Designing a small binder for a PTS sugar transporter subunit

A histidine on a strand, with leucines and a phenylalanine nearby, is the landmark of this binding site. The target is subunit IIA of a PTS sugar transporter from Clostridiaceae, and the binder is a helical protein of 92 residues. Every structure and outcome here is computed, and none has been confirmed by experiment.

Target sequence: MFKEVEIFLPVKGKIIPLTEVEDYLFSRKVLGEGIAIEPEDNYVYSPVDGTVELVYEKKHVILISTKEGLKILIHLGLDSNSFAGKGIACYINPGDTVKKGDKILWFDKEYLTSKISLTTPVLIVNTELIKTLDINYNASNLQDTIMKAVVY

Starting binder: MEEDSEEFKKKIEEVKEKLKKLKKMIRSNKNKKLRKKAWKKYRKINWRLVKLIIRVKDSDIEDKEPFLEELERLLFLLKRLLKEIFEKMKKQ

The predicted pose of the binder on its target:
Amino acid sequence: MFKEVEIFLPVKGKIIPLTEVEDYLFSRKVLGEGIAIEPEDNYVYSPVDGTVELVYEKKHVILISTKEGLKILIHLGLDSNSFAGKGIACYINPGDTVKKGDKILWFDKEYLTSKISLTTPVLIVNTELIKTLDINYNASNLQDTIMKAVVY
Amino acid sequence: MEEDSEEFKKKIEEVKEKLKKLKKMIRSNKNKKLRKKAWKKYRKINWRLVKLIIRVKDSDIEDKEPFLEELERLLFLLKRLLKEIFEKMKKQ
Repeated sequence: MFKEVEIFLPVKGKIIPLTEVEDYLFSRKVLGEGIAIEPEDNYVYSPVDGTVELVYEKKHVILISTKEGLKILIHLGLDSNSFAGKGIACYINPGDTVKKGDKILWFDKEYLTSKISLTTPVLIVNTELIKTLDINYNASNLQDTIMKAVVY
Repeated sequence: MEEDSEEFKKKIEEVKEKLKKLKKMIRSNKNKKLRKKAWKKYRKINWRLVKLIIRVKDSDIEDKEPFLEELERLLFLLKRLLKEIFEKMKKQ
């Protein structure tokens, strides 16, 4: 019996194909399958129901695990090496339970866009669990489904 | 350094290629018990790779040599697991 996981748009903005991201770890799908978002707002919301598995020390990288075992990576911005962790507030900790649509990050878009690219990959990193993946590149509203994964 | 970056990138691609091959071999294996064991090892290796890549990308640490050594260890484990599964498939 296969289960379906719906992954919601976590950041209001324009969806671009992962292959168009100017970082080979994303564009070559080294880290997994998904999309990227050019943010138009200052908040990130959980795309799934799950458990927060990782919040990276600069707060810009979040990993959430679903009950089906999918691991969803949200990577705010592309150039983390030049970023000192300013302009981001994180509302979650590792181990927290989240529901889709829960607010997880705030970021100062105007401040950060002067420092780094805010392109935000959203991907499934453990694709061996996925039987099929449907991506909706036309999603535009928060909590629209961007991906539907059929899990083994 | 750019030379180190290219070596790191090349190693990551080699590990990913081996993971892809391993995934295909596990899926084609008829032995459910062997598949379950192999999937557990696959997921552990893949998760280690993902965490390693994120750390290298998002870390302020300048010494990348420990990460290259970890990639070598993952590659060694993958080559060994591929060999084990291949040999067990031959005996089926």

The binder's first helix runs past the target's Y24, R28 and V30. Its second helix stretches from the target's E128, across V125 and L31, to that histidine, H75. Each candidate edits the template, meaning the best design so far, and is compared with it.

The first candidate combines E13->F, K23->R, W39->Y and S59->I. Binder E13 forms a salt bridge with target R28, K23 and W39 rest against target E128, and S59 grazes target N81. Is binding increased, decreased or unchanged?

Prediction: Greatly decreased. F13 and R23 find no steady partner, Y39 only brushes the target, and the binder shifts. Losing the salt bridge and the support around E128 may both contribute.

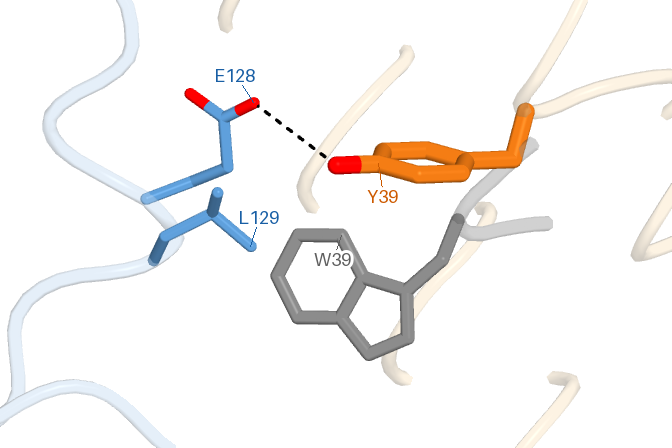
W39->Y beside target E128 and L129, with the old side chain in gray, the new one in orange and target residues in blue. The close-ups each come from a single predicted structure, whose polar contacts are dashed; the text counts only contacts that most of the models share.

Next come I53->K and D58->A. Binder I53 lies against target L25 and L31, while D58 hydrogen bonds to target H60, H75 and S80. Would these edits hurt the binder's grip?

Prediction: Yes, severely. The binder moves, K53 reaches the backbone of target V125, and A58 touches target Y56. Alanine cannot replace the aspartate's hydrogen bonds, and a charge probably sits poorly among leucines.

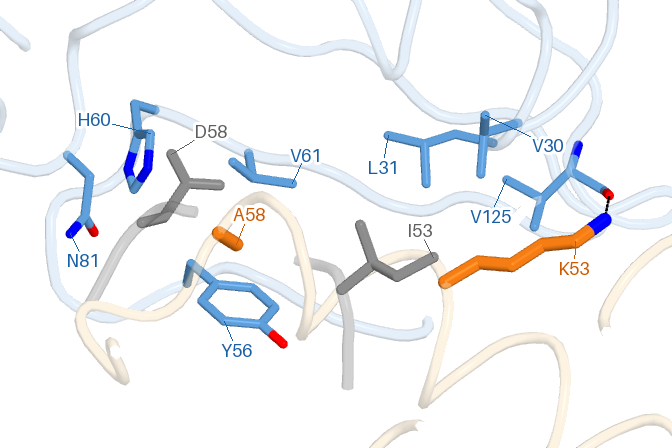
D58->A and I53->K, shown with target L31, Y56, H60 and V125.

Binder K9 touches target Y24, near the like charge of R28, and binder K16 hydrogen bonds to the backbone of target V30. True or false: K9->E with K16->R would cost some binding.

Prediction: True, binding is lost. E9 still touches Y24, and R16 bonds to the backbone of target K29 instead. Removing a charge repulsion ought to help, so the contacts leave this result unexplained.

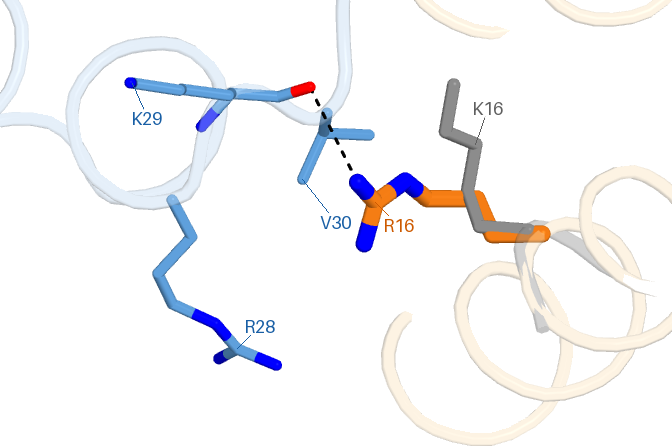
K16->R next to target R28, K29 and V30.

Another candidate carries K23->E, R27->Y, R55->Q and K57->L. Binder K23 and R27 meet target E128, and R55 skims target Y56. Binder K57 lies along target L25, F26 and H75, forms a salt bridge with D23 and bonds to the L78 backbone. Does binding rise, fall or hold?

Prediction: It falls. E23, Y27 and Q55 keep much the same contacts, but L57 retains only L25 and F26. The missing polar bonds are a plausible cause, as is placing an acid beside target E128.

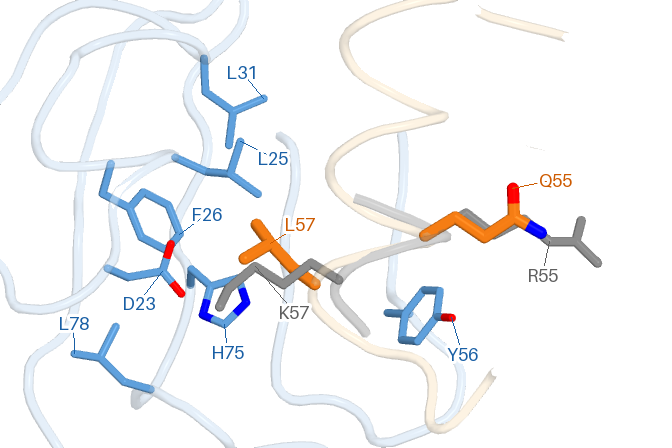
K57->L and R55->Q, with target D23, L25, F26, Y56, H75 and L78.

Now W39->Y is paired with S59->L. In the template, binder W39 leans on target E128 and S59 sits at the edge of target N81. Would the pair weaken binding?

Prediction: Yes, by a wide margin. L59 makes a backbone hydrogen bond to N81, but Y39 hardly reaches E128, and the first helix loses its contacts with target Y24 and R28. The smaller ring may be responsible, although both candidates with Y39 also put a greasy residue at 59.

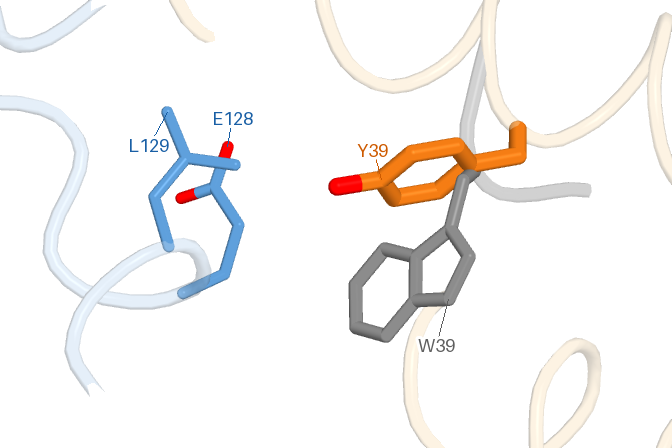
W39->Y alongside target E128 and L129.

Consider K9->L, K16->S, R43->S and K57->R. These binder residues currently contact target Y24, V30, E128 and the D23 and H75 region, respectively, with R43 and K57 making salt bridges. True or false: this set would cost binding.

Prediction: False; binding is about the same, and the template stays. L9 meets target L25, S16 still touches V30, and S43 hydrogen bonds to E128. R57 keeps the links to D23 and the L78 backbone and bonds to H75, which suggests that either long, positive side chain can serve here.

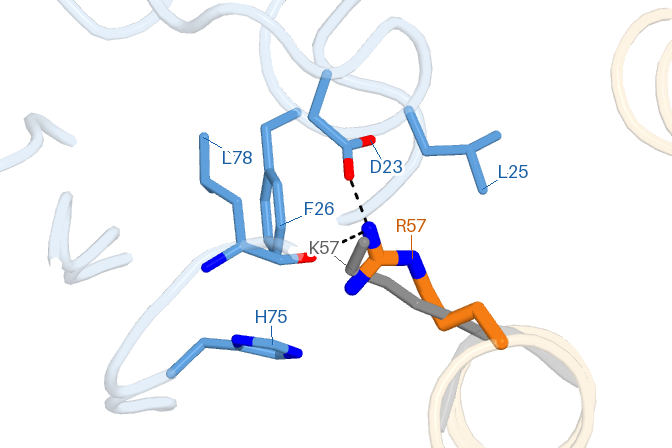
K57->R among target D23, L25, F26, H75 and L78.

The next edits are K23->S, I53->L, K57->H and D58->I. Binder K23 touches target E128, I53 covers target L25 and L31, and K57 and D58 both meet target H75. How would you classify the effect on binding: increased, decreased or unchanged?

Prediction: Sharply decreased. H57 hydrogen bonds to target D23 and H75 but makes no salt bridge, and I58 lies against target Y56 without the aspartate's side-chain bonds. L53 moves toward target V30, while S23 almost loses E128. A weakened polar network around H75 is one likely contributor.

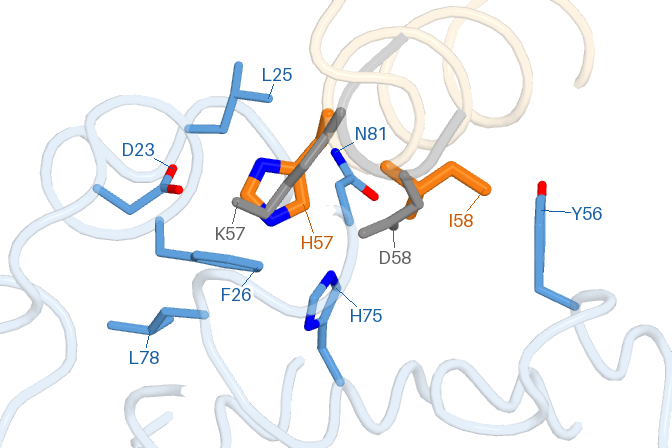
K57->H and D58->I, with target D23, Y56, H75 and N81.

Binder V50 nestles against target L31 and V125, and binder K57 pairs with target D23. Would V50->E with K57->R loosen the grip?

Prediction: Yes, drastically, and the model cannot place the binder with confidence. Since R57 was tolerated in an earlier combination, suspicion falls on E50, which would push a charge into a hydrophobic patch.

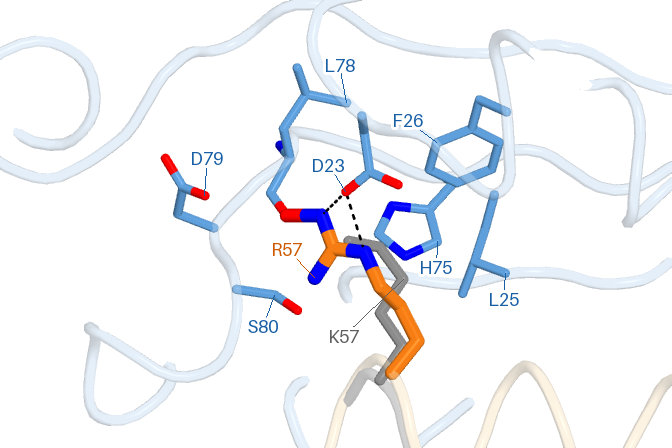
K57->R with target D23, F26, H75, L78 and S80.

Binder I54 touches target L73, and binder K57 spans target D23 and H75. True or false: I54->V with K57->Y would give up some binding.

Prediction: True, and the loss is large. V54 meets target L31 instead of L73. Y57 makes extensive contact, including a hydrogen bond to D23, but has no positive charge. That missing charge or the shorter reach at 54 could explain the drop.

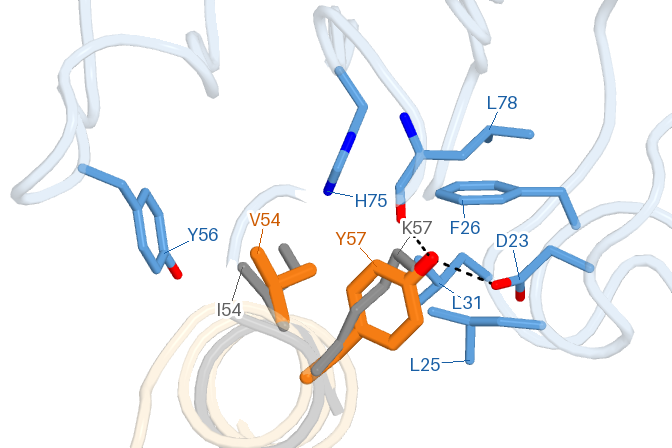
K57->Y and I54->V, with target D23, L25, F26, L31 and H75.

Now take E13->I and Y42->R. Binder E13 pairs with target R28, and binder Y42 rests on target E128. Does binding go up, go down or stay level?

Prediction: It goes far down. R42 gains a salt bridge with E128, but I13 has no steady partner, and the first helix loses contacts with target Y24 and V30. Both candidates that replace E13 fare badly, hinting that its charge pair helps position this helix.

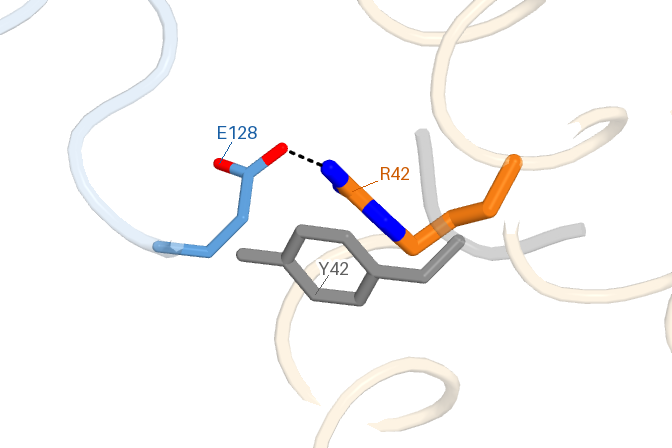
Y42->R beside target E128.

This candidate brings K9->M, I54->F, R55->I and D58->N. Binder K9 touches target Y24, I54 touches target L73, R55 grazes target Y56, and D58 bonds to target H60, H75 and S80. Would it hurt binding?

Prediction: Yes, badly, with no reliable bound arrangement emerging. Phenylalanine may be too bulky at 54, or the histidines may prefer a charged partner at 58, but there are no trustworthy contacts to decide between these ideas.

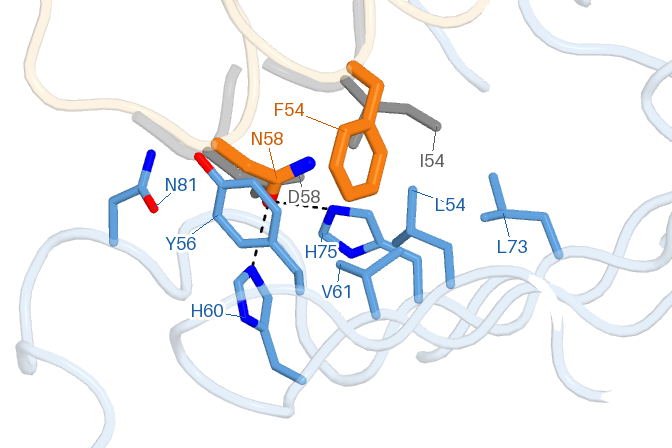
D58->N and I54->F, with target Y56, H60, V61, L73 and H75.

Next are K9->R and I54->L. Binder K9 sits on target Y24 near R28, and binder I54 contacts target L73. True or false: these edits would cost binding.

Prediction: False; the binder gains, and this candidate becomes the template. R9 keeps the lysine's contacts, while L54 touches target Y56 as well as L73. Binder D60 gains a hydrogen bond to target N81, though D58 loses S80. Leucine's different branching may fit this hydrophobic spot better, but neither edit is tested alone.

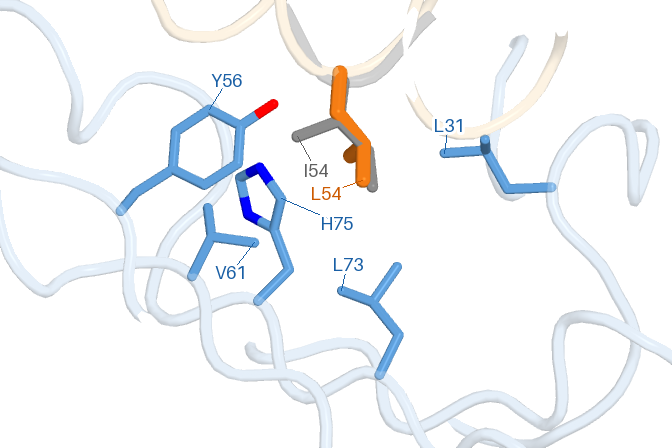
I54->L among target L31, Y56, V61, L73 and H75.

On the new template, binder R9 touches target Y24 and binder K16 bonds to the backbone of target V30. Do R9->H and K16->E increase binding, decrease it or leave it unchanged?

Prediction: They decrease it. H9 and E16 keep touching Y24 and V30, but the backbone bond disappears. The earlier S16 candidate lost that bond without harm, so it is an incomplete explanation.

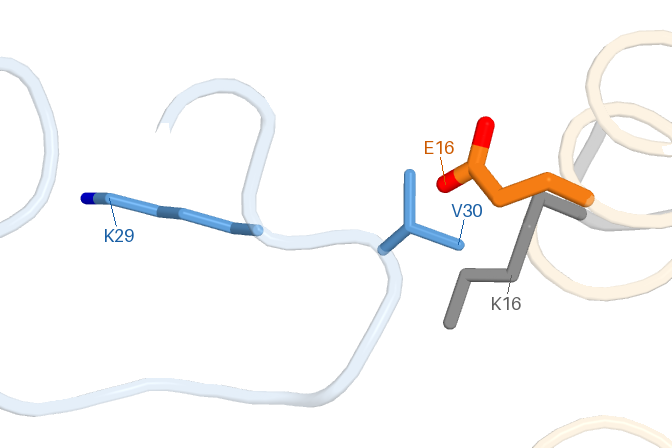
K16->E near target K29 and V30.

Then come W47->M, L49->F, I53->A and F86->I. Binder W47 lies over the target's L63 and K71, and I53 covers target L25 and L31. Binder L49 and F86 have no steady target contact. Would this set weaken the grip?

Prediction: No, it would improve it, and all four edits join the template. M47 touches target K71 and V125, and F49 reaches target V30. A53 only skims the leucines, binder I12 now meets target L25, and I86 stays clear of the target. Redistributing hydrophobic bulk may let the helices settle better, though no single edit can take the credit.

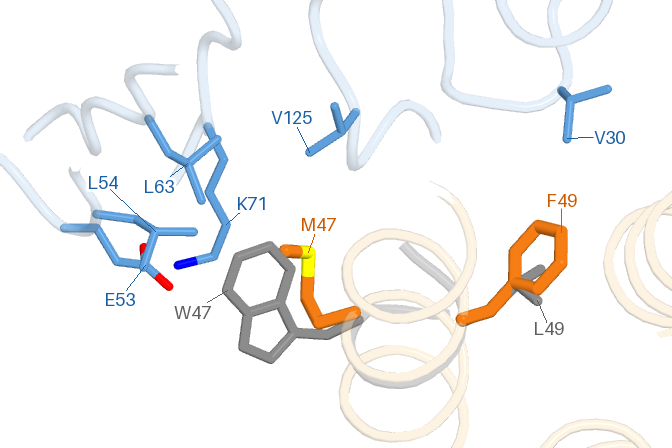
W47->M and L49->F, with target V30, L63, K71 and V125.

Binder R27 now hydrogen bonds to target Y152 and the E128 backbone, and binder R43 lies against E128. True or false: R27->I with R43->K would sacrifice binding.

Prediction: True, binding drops. K43 keeps the E128 contact, but I27 has no steady partner. Isoleucine probably lacks the reach and hydrogen-bond donors useful here.

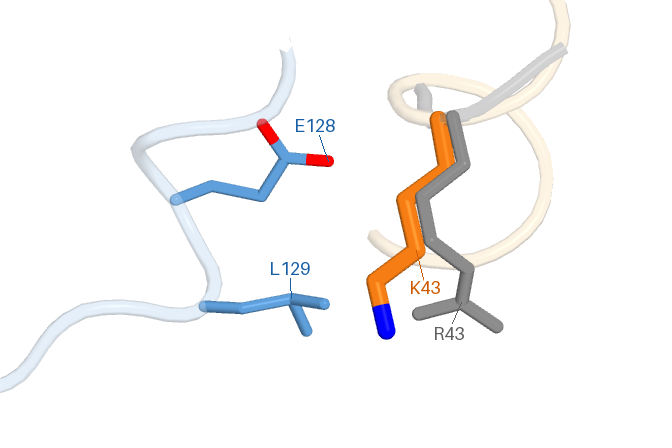
R43->K beside target E128 and L129.

Another pair is K11->A and Y42->F. Binder K11 has no steady target contact, and Y42 rests on target E128. Is binding increased, decreased or unchanged?

Prediction: Decreased. F42 still touches E128, but binder R9 and I12 lose target Y24 and L25. The edited residues' own contacts do not explain why.

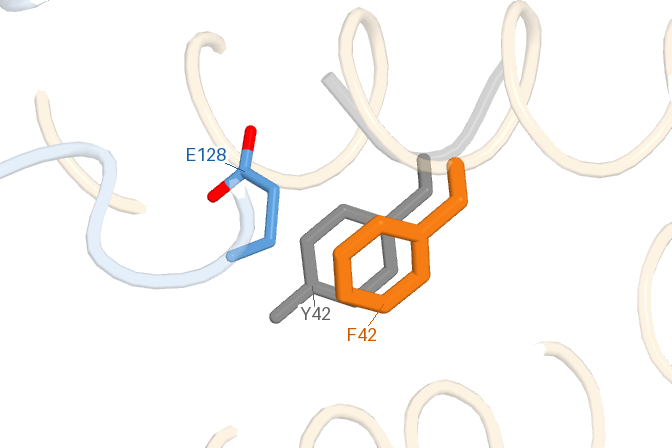
Y42->F next to target E128.

The best design overall carries K9->R, W47->M, L49->F, I53->A, I54->L and F86->I. Its interface is modelled with confidence, and it is predicted to bind better than the start.

Final binder: MEEDSEEFRKKIEEVKEKLKKLKKMIRSNKNKKLRKKAWKKYRKINMRFVKLALRVKDSDIEDKEPFLEELERLLFLLKRLLKEIIEKMKKQ

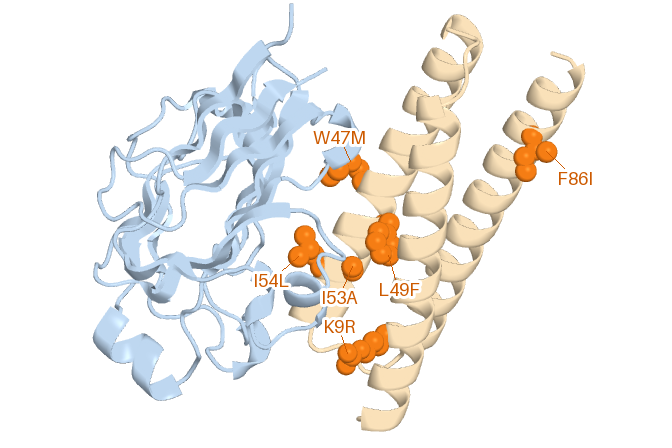
The final complex, with the target in pale blue, the binder in pale orange and side chains that differ from the start as orange spheres.

What does this target want? Edits always come in groups, so each lesson is an inference. The predictions favor a hydrophobic middle on the binder: methionine at 47, phenylalanine at 49, valine at 50 and leucine at 54, facing target V30, L31, Y56, L73 and V125, with room for alanine at 53.

Around that middle, they favor specific polar partners. Lysine, or perhaps arginine, at binder 57 pairs with target D23, and aspartate at 58 bonds to target H60 and H75. On the first helix, R9 meets target Y24, E13 pairs with R28, K16 meets V30, and R27 reaches E128 and Y152. Binder W39 and Y42 are best kept against target E128.

The predictions argue against charges at binder 50 or 53, against valine or phenylalanine at 54, and against replacing the charged residues at 13, 57 and 58 with neutral ones, even when the replacement makes new contacts.